Mutational analysis of a minibinder against a Streptomyces tetracyclin repressor-like C-terminal domain-containing protein

Target sequence: MTDPRQGPLFKALIAAATGDAKTAAALHRFYDIRVREWAPCVRQAVERGEVPEGTDPHEVVRAVSAPLYYHLLISGGRLDEATATRAAEAAVTAARAGVYVTGTGGKPRSA

Starting binder sequence: PDNSLLFKILKAIVKSFIKGIKKLLKDIKKEYKKIKEKNDGDDDEDDDELMIKAAQKVLAEDIKNPPKDKPDKIVEKLEKQ

This is the structural model for those sequences.
């Protein structure tokens, strides 16, 4: 590979976003598009009863992705199969425990 | 080892995000090098400005043409496993 260290490049991207509001907004949209793309699959898991009622699907997607950025920014580690497995194990465990429940009472709200 | 559908879906999400990040960084590196080669080969200053330009161009292109992971189809395959 021409550049095996993706951590330093990611740090440079984040530093650029810190110094430029347009870049920060674009990076936020890059991430948000992907969260929104996957959230319905997690919502279906809530509907199937796999996690507590009231679980916020967007929070679950954010949570499962968060360790990736820690590795890129802090540890400099490679993003490999083991990383994906541990992130998924942690997020499943937390979701089943109700960590991402955000609707008090869990009932549909009147709009 | 967890064999639940939810675990498989969450692992697929992580892999999709890893793929997206790797592609983003690969594209930014290409654009940065392209800009840097056009500006200067000897004395390189304002690397932060070159990074901003590269990132903005690549992110704008990605936002305009976001990845098509097709999560529904991925979930269908996982349900059959």
């Amino acid at each position: 590979m021409t550049d095996p260290r993706q951590g330093p490049l990611f740090k440079a991207l984040i530093a650029a976003a810190t110094g430029d509001a347009k870049t920060a907004a674009a990076l936020h949209r890059f991430y948000d598009i992907r969260v929104r793309e996957w959230a319905p699959c997690v919502r279906q898991a809530v509907e199937r009863g796999e996690v507590p009622e009231g679980t916020d699907p967007h929070e679950v997607v954010r949570a499962v992705s968060a360790p990736l950025y820690y590795h890129l920014l802090i540890s400099g580690g490679r993003l490999d199969e083991a990383t994906a497995t541990r992130a998924a194990e942690a997020a499943v465990t937390a979701a089943r425990a109700g960590v991402y429940v955000t609707g008090t009472g869990g009932k549909p709200r009147s709009a | 080892p967890d064999n639940s559908l939810l675990f498989k879906i969450l692992k697929a999400i992580v892999k999709s995000f890893i793929k997206g990040i790797k592609k983003l960084l690969k594209d930014i590196k290409k654009e940065y090098k392209k800009i840097k080669e056009k500006n200067d080969g000897d004395d390189d200053e304002d690397d932060d400005e070159l990074m901003i330009k590269a990132a903005q161009k690549v992110l704008a292109e990605d936002i305009k043409n976001p990845p098509k992971d097709k999560p529904d189809k991925i979930v269908e395959k996982l349900e059959k496993q």

The site on this Streptomyces protein is mostly helical. Helix 1 of the 81-residue binder lies along a largely nonpolar surface that includes target W38, V60, V64, L68, A88 and V92. Helix 2 covers target A12 to R34, and helix 3 meets target E37, W38 and C41. All structures and binding effects here are model predictions, and experiments might show otherwise.

Variant 1 carries F7H, K11E, K22Q and L25R. Binder F7 originally touches target A88, E89 and V92, K11 pairs with target E81, and K22 and L25 meet target Q6. Its predicted association is disfavored relative to the working design, at this point the starting sequence. E11 loses the salt bridge and R25 leaves target F10, so charge reversal and lost packing may both contribute.

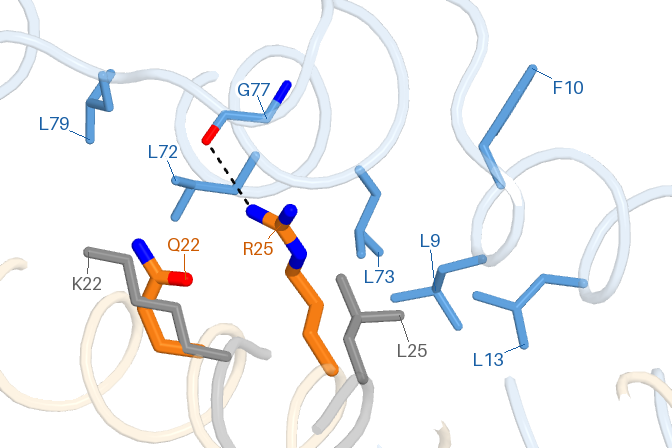
L25R and K22Q near target L9, F10, L72 and G77, with old side chains gray, new ones orange and target residues blue. Dashes in these pictures mark polar contacts in a single prediction; the discussion ignores those that don't recur across predictions.

Variant 2 combines L5Q, V14L, I18V and L25I. Binder V14 sits against target V64, L68, A84 and A87, and I18 against target L68 and L79. Predicted affinity declines from the working design. L14 trades target L68 and A87 for L79, which V18 releases, suggesting that shape matters even among aliphatic residues.

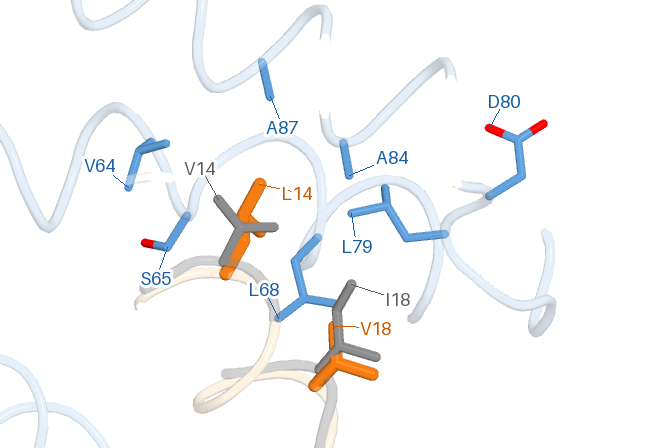
V14L and I18V near target V64, L68, L79 and A84.

Variant 3 introduces L5S, I18V, L25N and D62E. Binder L25 covers target Q6, L9 and F10, while D62 pairs with target R34. These mutations may render the binder much less potent, by prediction. N25 hydrogen-bonds to the target Q6 backbone but leaves F10, and the longer E62 loses the salt bridge. One polar bond probably cannot replace both.

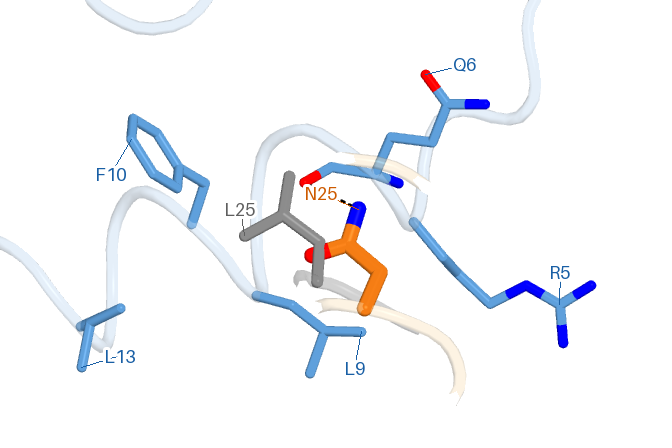
L25N near target Q6, L9 and F10.

Variant 4 carries V14T, I18V, G20L and L59M. Binder G20 only grazes the target, whereas L59 rests on target A26, L27 and F30. Modelled association is strongly disfavored. M59 reaches target L13 and T23 but leaves F30, and T14 loses target V64 and A87. A hydroxyl may suit that nonpolar pocket poorly.

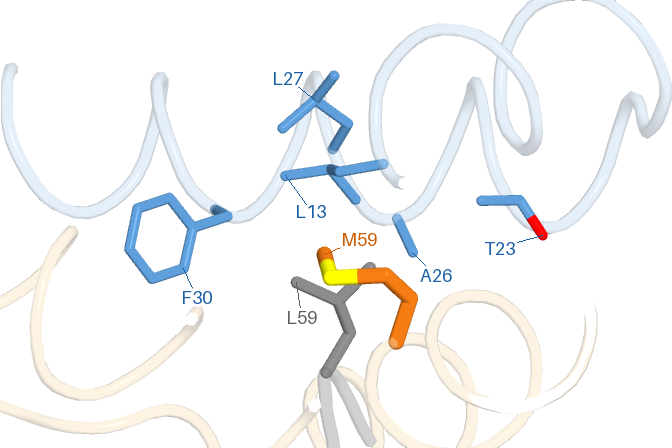
L59M near target L13, T23, A26, L27 and F30.

Variant 5 combines K15R, L25I, I63K and P67E. Binder K15 pairs with target E81, and I63 touches target A26, R29 and I33. Computed affinity falls below that of the working design. R15 preserves the salt bridge, but K63 and E67 make no lasting contact. I25 loses target F10, so thinner packing is a possible cause.

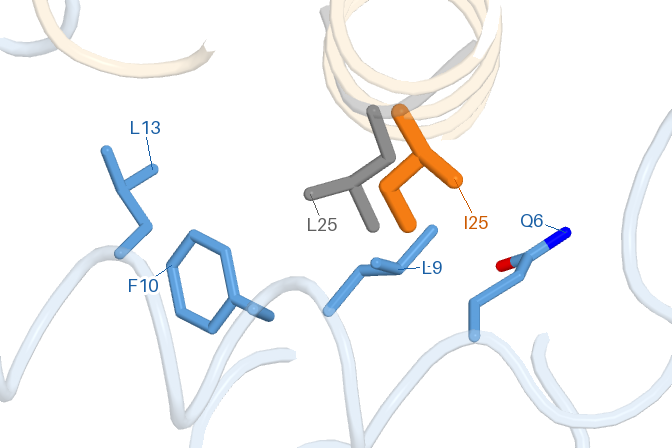
L25I near target Q6, L9 and F10.

Variant 6 introduces F7L, I13V, L59V and I63Q. Among the replaced residues, binder I13 contacts target W38, V61 and V64. The set is expected to make the binder less potent. L7 keeps the partners of F7, but V13 loses target V61 and V59 loses target L27 and F30, probably because valine is too short.

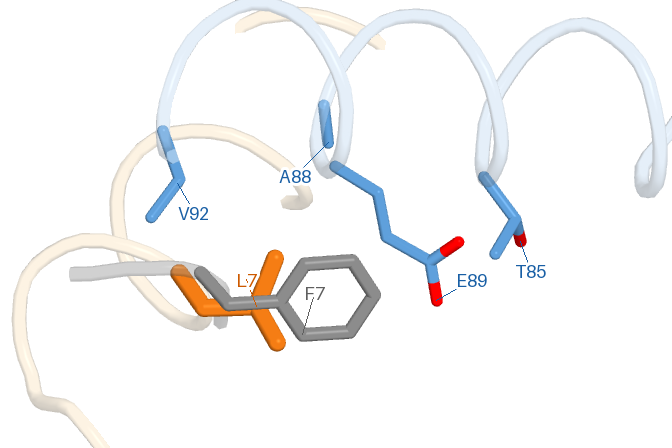
F7L near target A88, E89 and V92.

Variant 7 carries I9E, L24V, L25R and I63V. Binder I9 lies at the fringe, near target C41 and R48, and L24 touches target F30. Predicted association is heavily disfavored. Although E9 gains a salt bridge with target R48, R25 leaves target Q6 and F10, and neighboring binder I21 and I28 lose contacts. This end of helix 1 seems to need nonpolar packing.

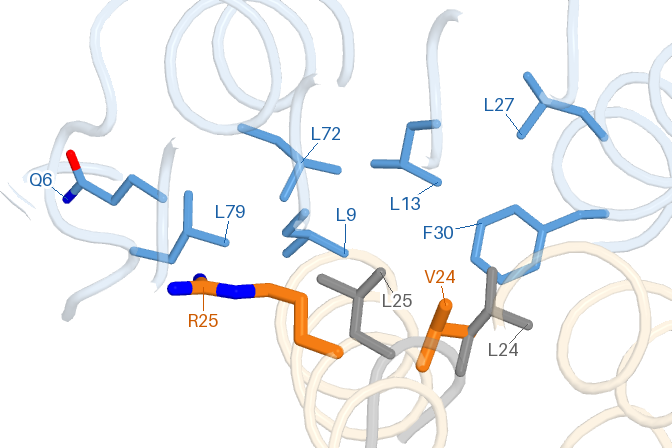
L25R and L24V near target L9, F30 and L72.

Variant 8 combines I9V, V14R, K22Y and I52F. Binder V14 occupies the pocket beside target V64, and I52 touches target A16 and D20. Modelled affinity declines. Y22 adds contacts with target T2 and L72, but R14 loses target V64 and A87, and binder K15 parts from target E81. The pocket is probably a poor home for a charge.

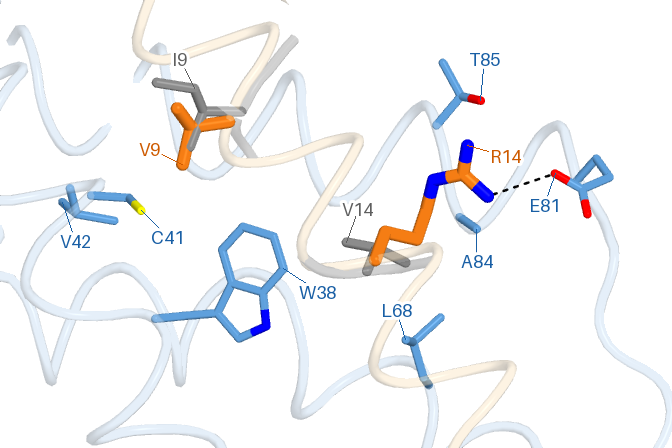
V14R and I9V near target C41, L68 and A84.

Variant 9 introduces F7Y, L24E, I52V and I74Y. Binder L24 and I74 lean on target F30 and W38, respectively. The binder is predicted to become far less potent. Y7 retains the contacts of F7, but E24 and Y74 largely disengage, plausibly leaving both target rings less well covered.

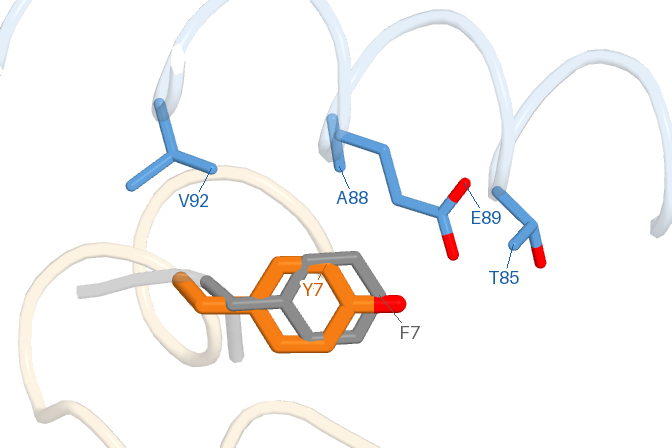
F7Y near target A88, E89 and V92.

Variant 10 carries L6N, K15R, I18Y and I52R. Binder L6 makes a backbone hydrogen bond to target E50, and I18 touches target L68 and L79. Computed association is less favorable than for the working design. N6 hydrogen-bonds to target R48 and E50, and Y18 keeps both leucine contacts. However, binder F7, L10 and V14 each lose a nonpolar partner, which may outweigh the polar gain.

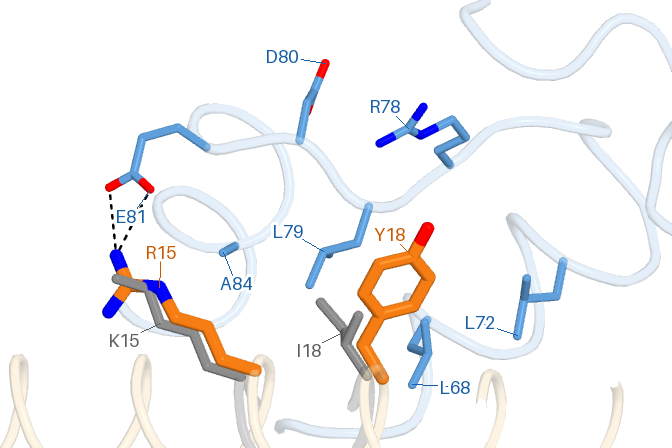
I18Y and K15R near target L68, L79 and E81.

Variant 11 combines L10F, I13V, K68S and P71I. Binder L10 nests among target V60, A88, A91 and V92, and P71 touches target E37 and W38. Predicted affinity drops sharply. F10 additionally reaches target V64 and A95, while V13 again loses target V61. The ring may crowd its pocket, although the contacts do not establish this.

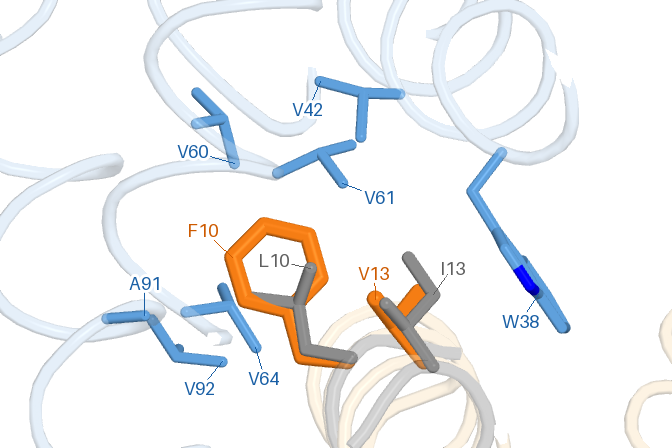
L10F and I13V near target W38, V60, V64 and V92.

Variant 12 introduces L6Y, K22N, I52M and D62E. Binder L6 bonds to target E50, K22 touches target Q6, and D62 pairs with target R34. The model suggests a less potent binder. Y6 spreads over target A45, E50, V51, V92 and A95, but E62 again misses the salt bridge, a loss that could mask any benefit.

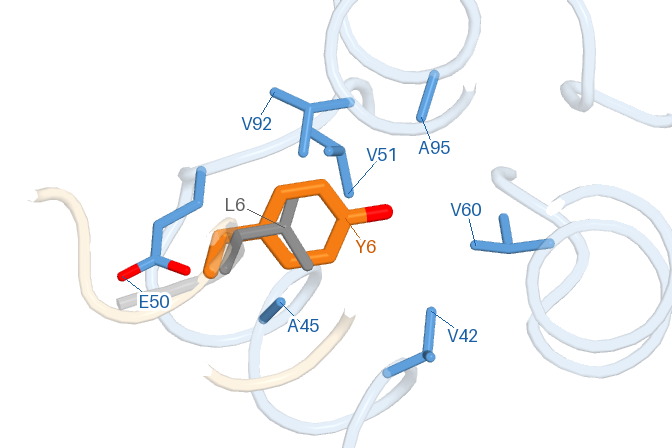
L6Y near target A45, E50, V51, V92 and A95.

Variant 13 carries L6M, L10E, F17H and D69G. Binder F17 is surrounded by target Y31, R34, V35, V61 and S65, and D69 lies near the like-charged target E37. Predicted association is strongly disfavored. G69 removes that repulsion, but E10 creates another with target E89 and leaves target V60 and A91. H17 hydrogen-bonds to target Y69 but loses both valines. Polar groups likely fit these pockets badly.

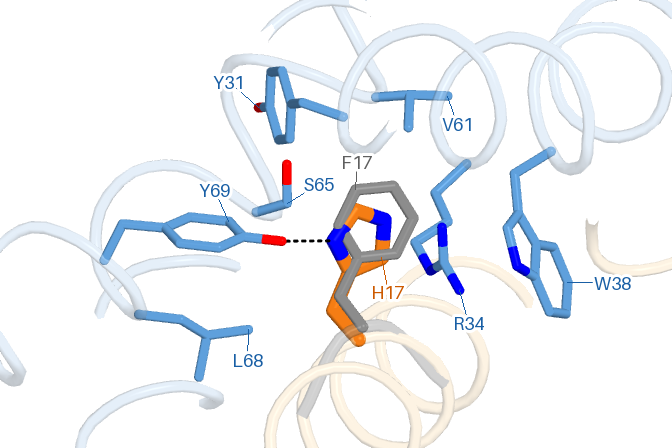
F17H near target Y31, R34, S65 and Y69.

Variant 14 combines D2H, L6F, G20D and I21T. Binder D2 pairs with target R96, L6 bonds to target E50, G20 grazes target F30 and R34, and I21 touches target Y69 and L72. Predicted affinity improves, and this variant becomes the working design. F6 covers target A45, V51, V92 and A95, and D20 forms a salt bridge with target R34. H2 and T21 hydrogen-bond to target E89 and Y31, respectively. Added packing and well-matched polar partners may both help, but no mutation is tested alone.

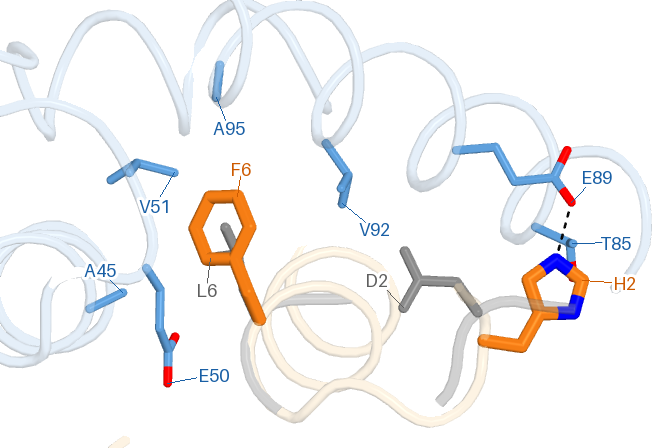
L6F and D2H near target A45, V51, E89, V92 and A95.

Variant 15 introduces K22R, L59H, P67G and P71G into this new background. Binder L59 touches target A26, L27 and F30, and the prolines rest on target I33, R34, E37 and W38. The binder is expected to be much less potent than the working design. H59 leaves target F30, both glycines shed the proline contacts, and binder D62 loses its salt bridge. Glycine may also loosen the backbone.

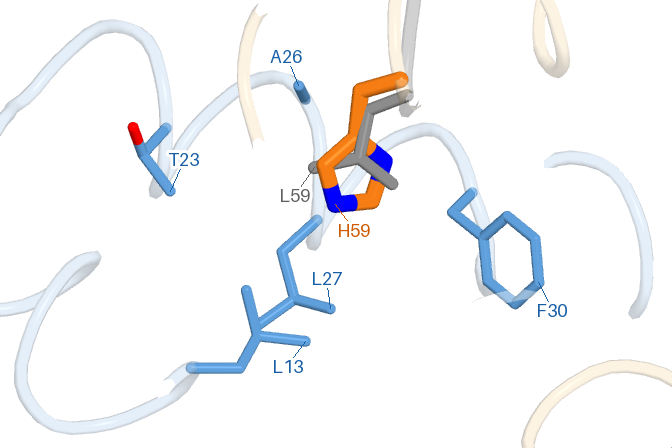
L59H near target A26, L27 and F30.

Variant 16 carries L10N, T21V, L24M and I74M. Binder L10 fills the pocket at target V60, and T21 bonds to target Y31. Modelled association is disfavored. M24 broadens its contacts, but N10 loses target V60 and A91, and V21, lacking a hydroxyl, cannot keep the hydrogen bond. Either loss could explain the decline.

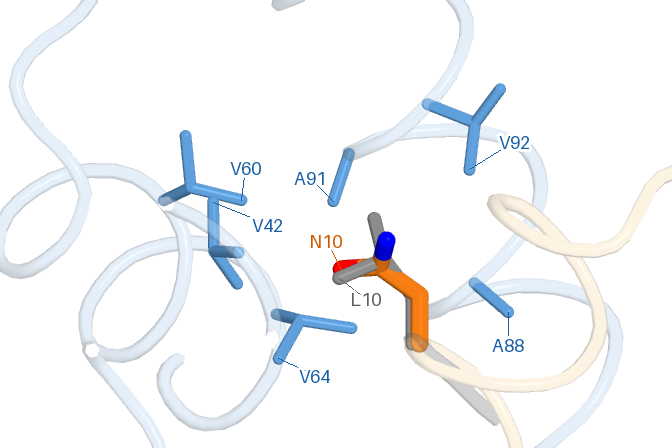
L10N near target V60, V64, A88 and V92.

Variant 17 combines L5H, L59V, P67L and P71T. Binder L5 grazes target R48 and E50, L59 reaches target F30, and P71 touches target W38. Computed affinity is lower than for the working design. H5 hydrogen-bonds to target R48, but V59 retains only target A26 and T71 leaves W38. Lost aromatic contacts are again a likely cost.

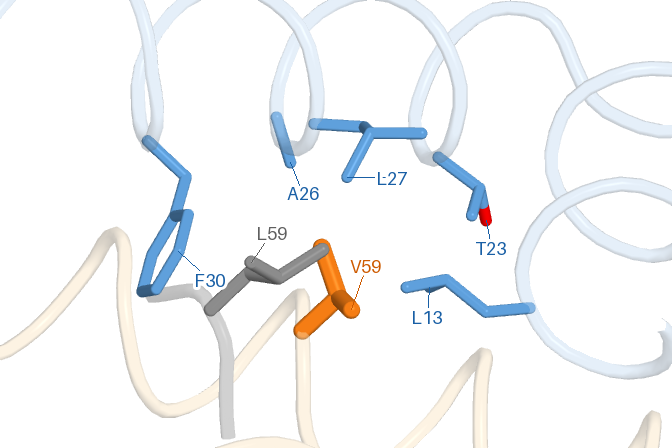
L59V near target A26, L27 and F30.

Variant 18 introduces V14F, M51F, I63A and K68P. In the working design, binder V14 touches target V64, A84 and A87, M51 touches target A12, I63 touches target R29, and K68 has no stable partner. These mutations are predicted to make the binder more potent and are carried forward. F14 adds target P67, L68 and T83, and F51 adds target L13 and A16, while A63 and P68 make only glancing contact. The rings plausibly fill spare nonpolar space, though their separate effects are unknown.

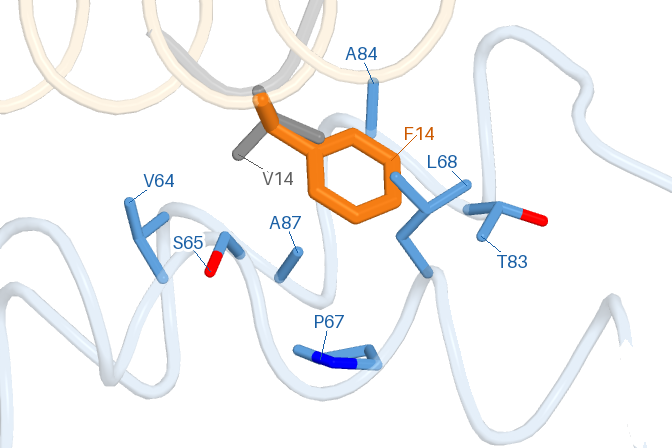
V14F near target V64, P67, L68, T83, A84 and A87.

Variant 18 is the best design overall, with a confidently modelled interface and better predicted binding than the start. It accumulates D2H, L6F, V14F, G20D, I21T, M51F, I63A and K68P.

Final binder sequence: PHNSLFFKILKAIFKSFIKDTKKLLKDIKKEYKKIKEKNDGDDDEDDDELFIKAAQKVLAEDAKNPPPDKPDKIVEKLEKQ

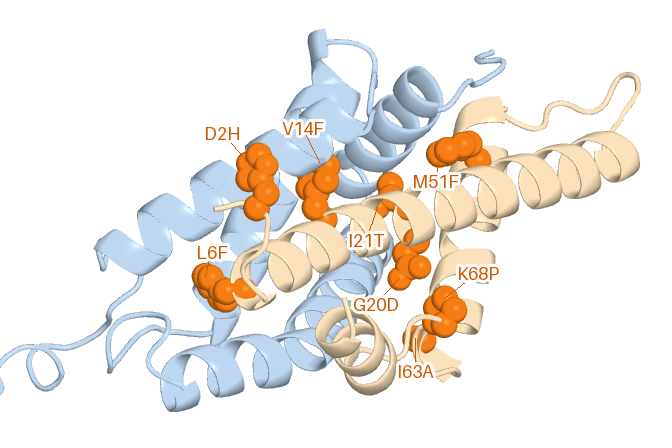
The whole final complex, with the target pale blue, the binder pale orange and side chains that differ from the start as orange spheres.

Because every variant changes several residues, preferences at single positions remain inferences. The predictions favor a nonpolar face on binder helix 1, with phenylalanine at 6, 7, 14 and 17, leucine at 10 and 25, and isoleucine at 13 and 18. They also favor binder F51 against target A12, L13 and A16, binder L24 and L59 against target F30, and binder P71 and I74 against target W38. The favored polar contacts join binder K11 and K15 to target E81, binder D20 and D62 to target R34, and binder T21 to target Y31. Binder position 63 appears to tolerate alanine. The predictions argue against polar or charged residues at binder positions 10, 14, 17 and 25, valine at 13 or 59, and glutamate at 62. Bulk seems to help only where there is room, since phenylalanine accompanies a predicted gain at 14 but a large predicted loss at 10.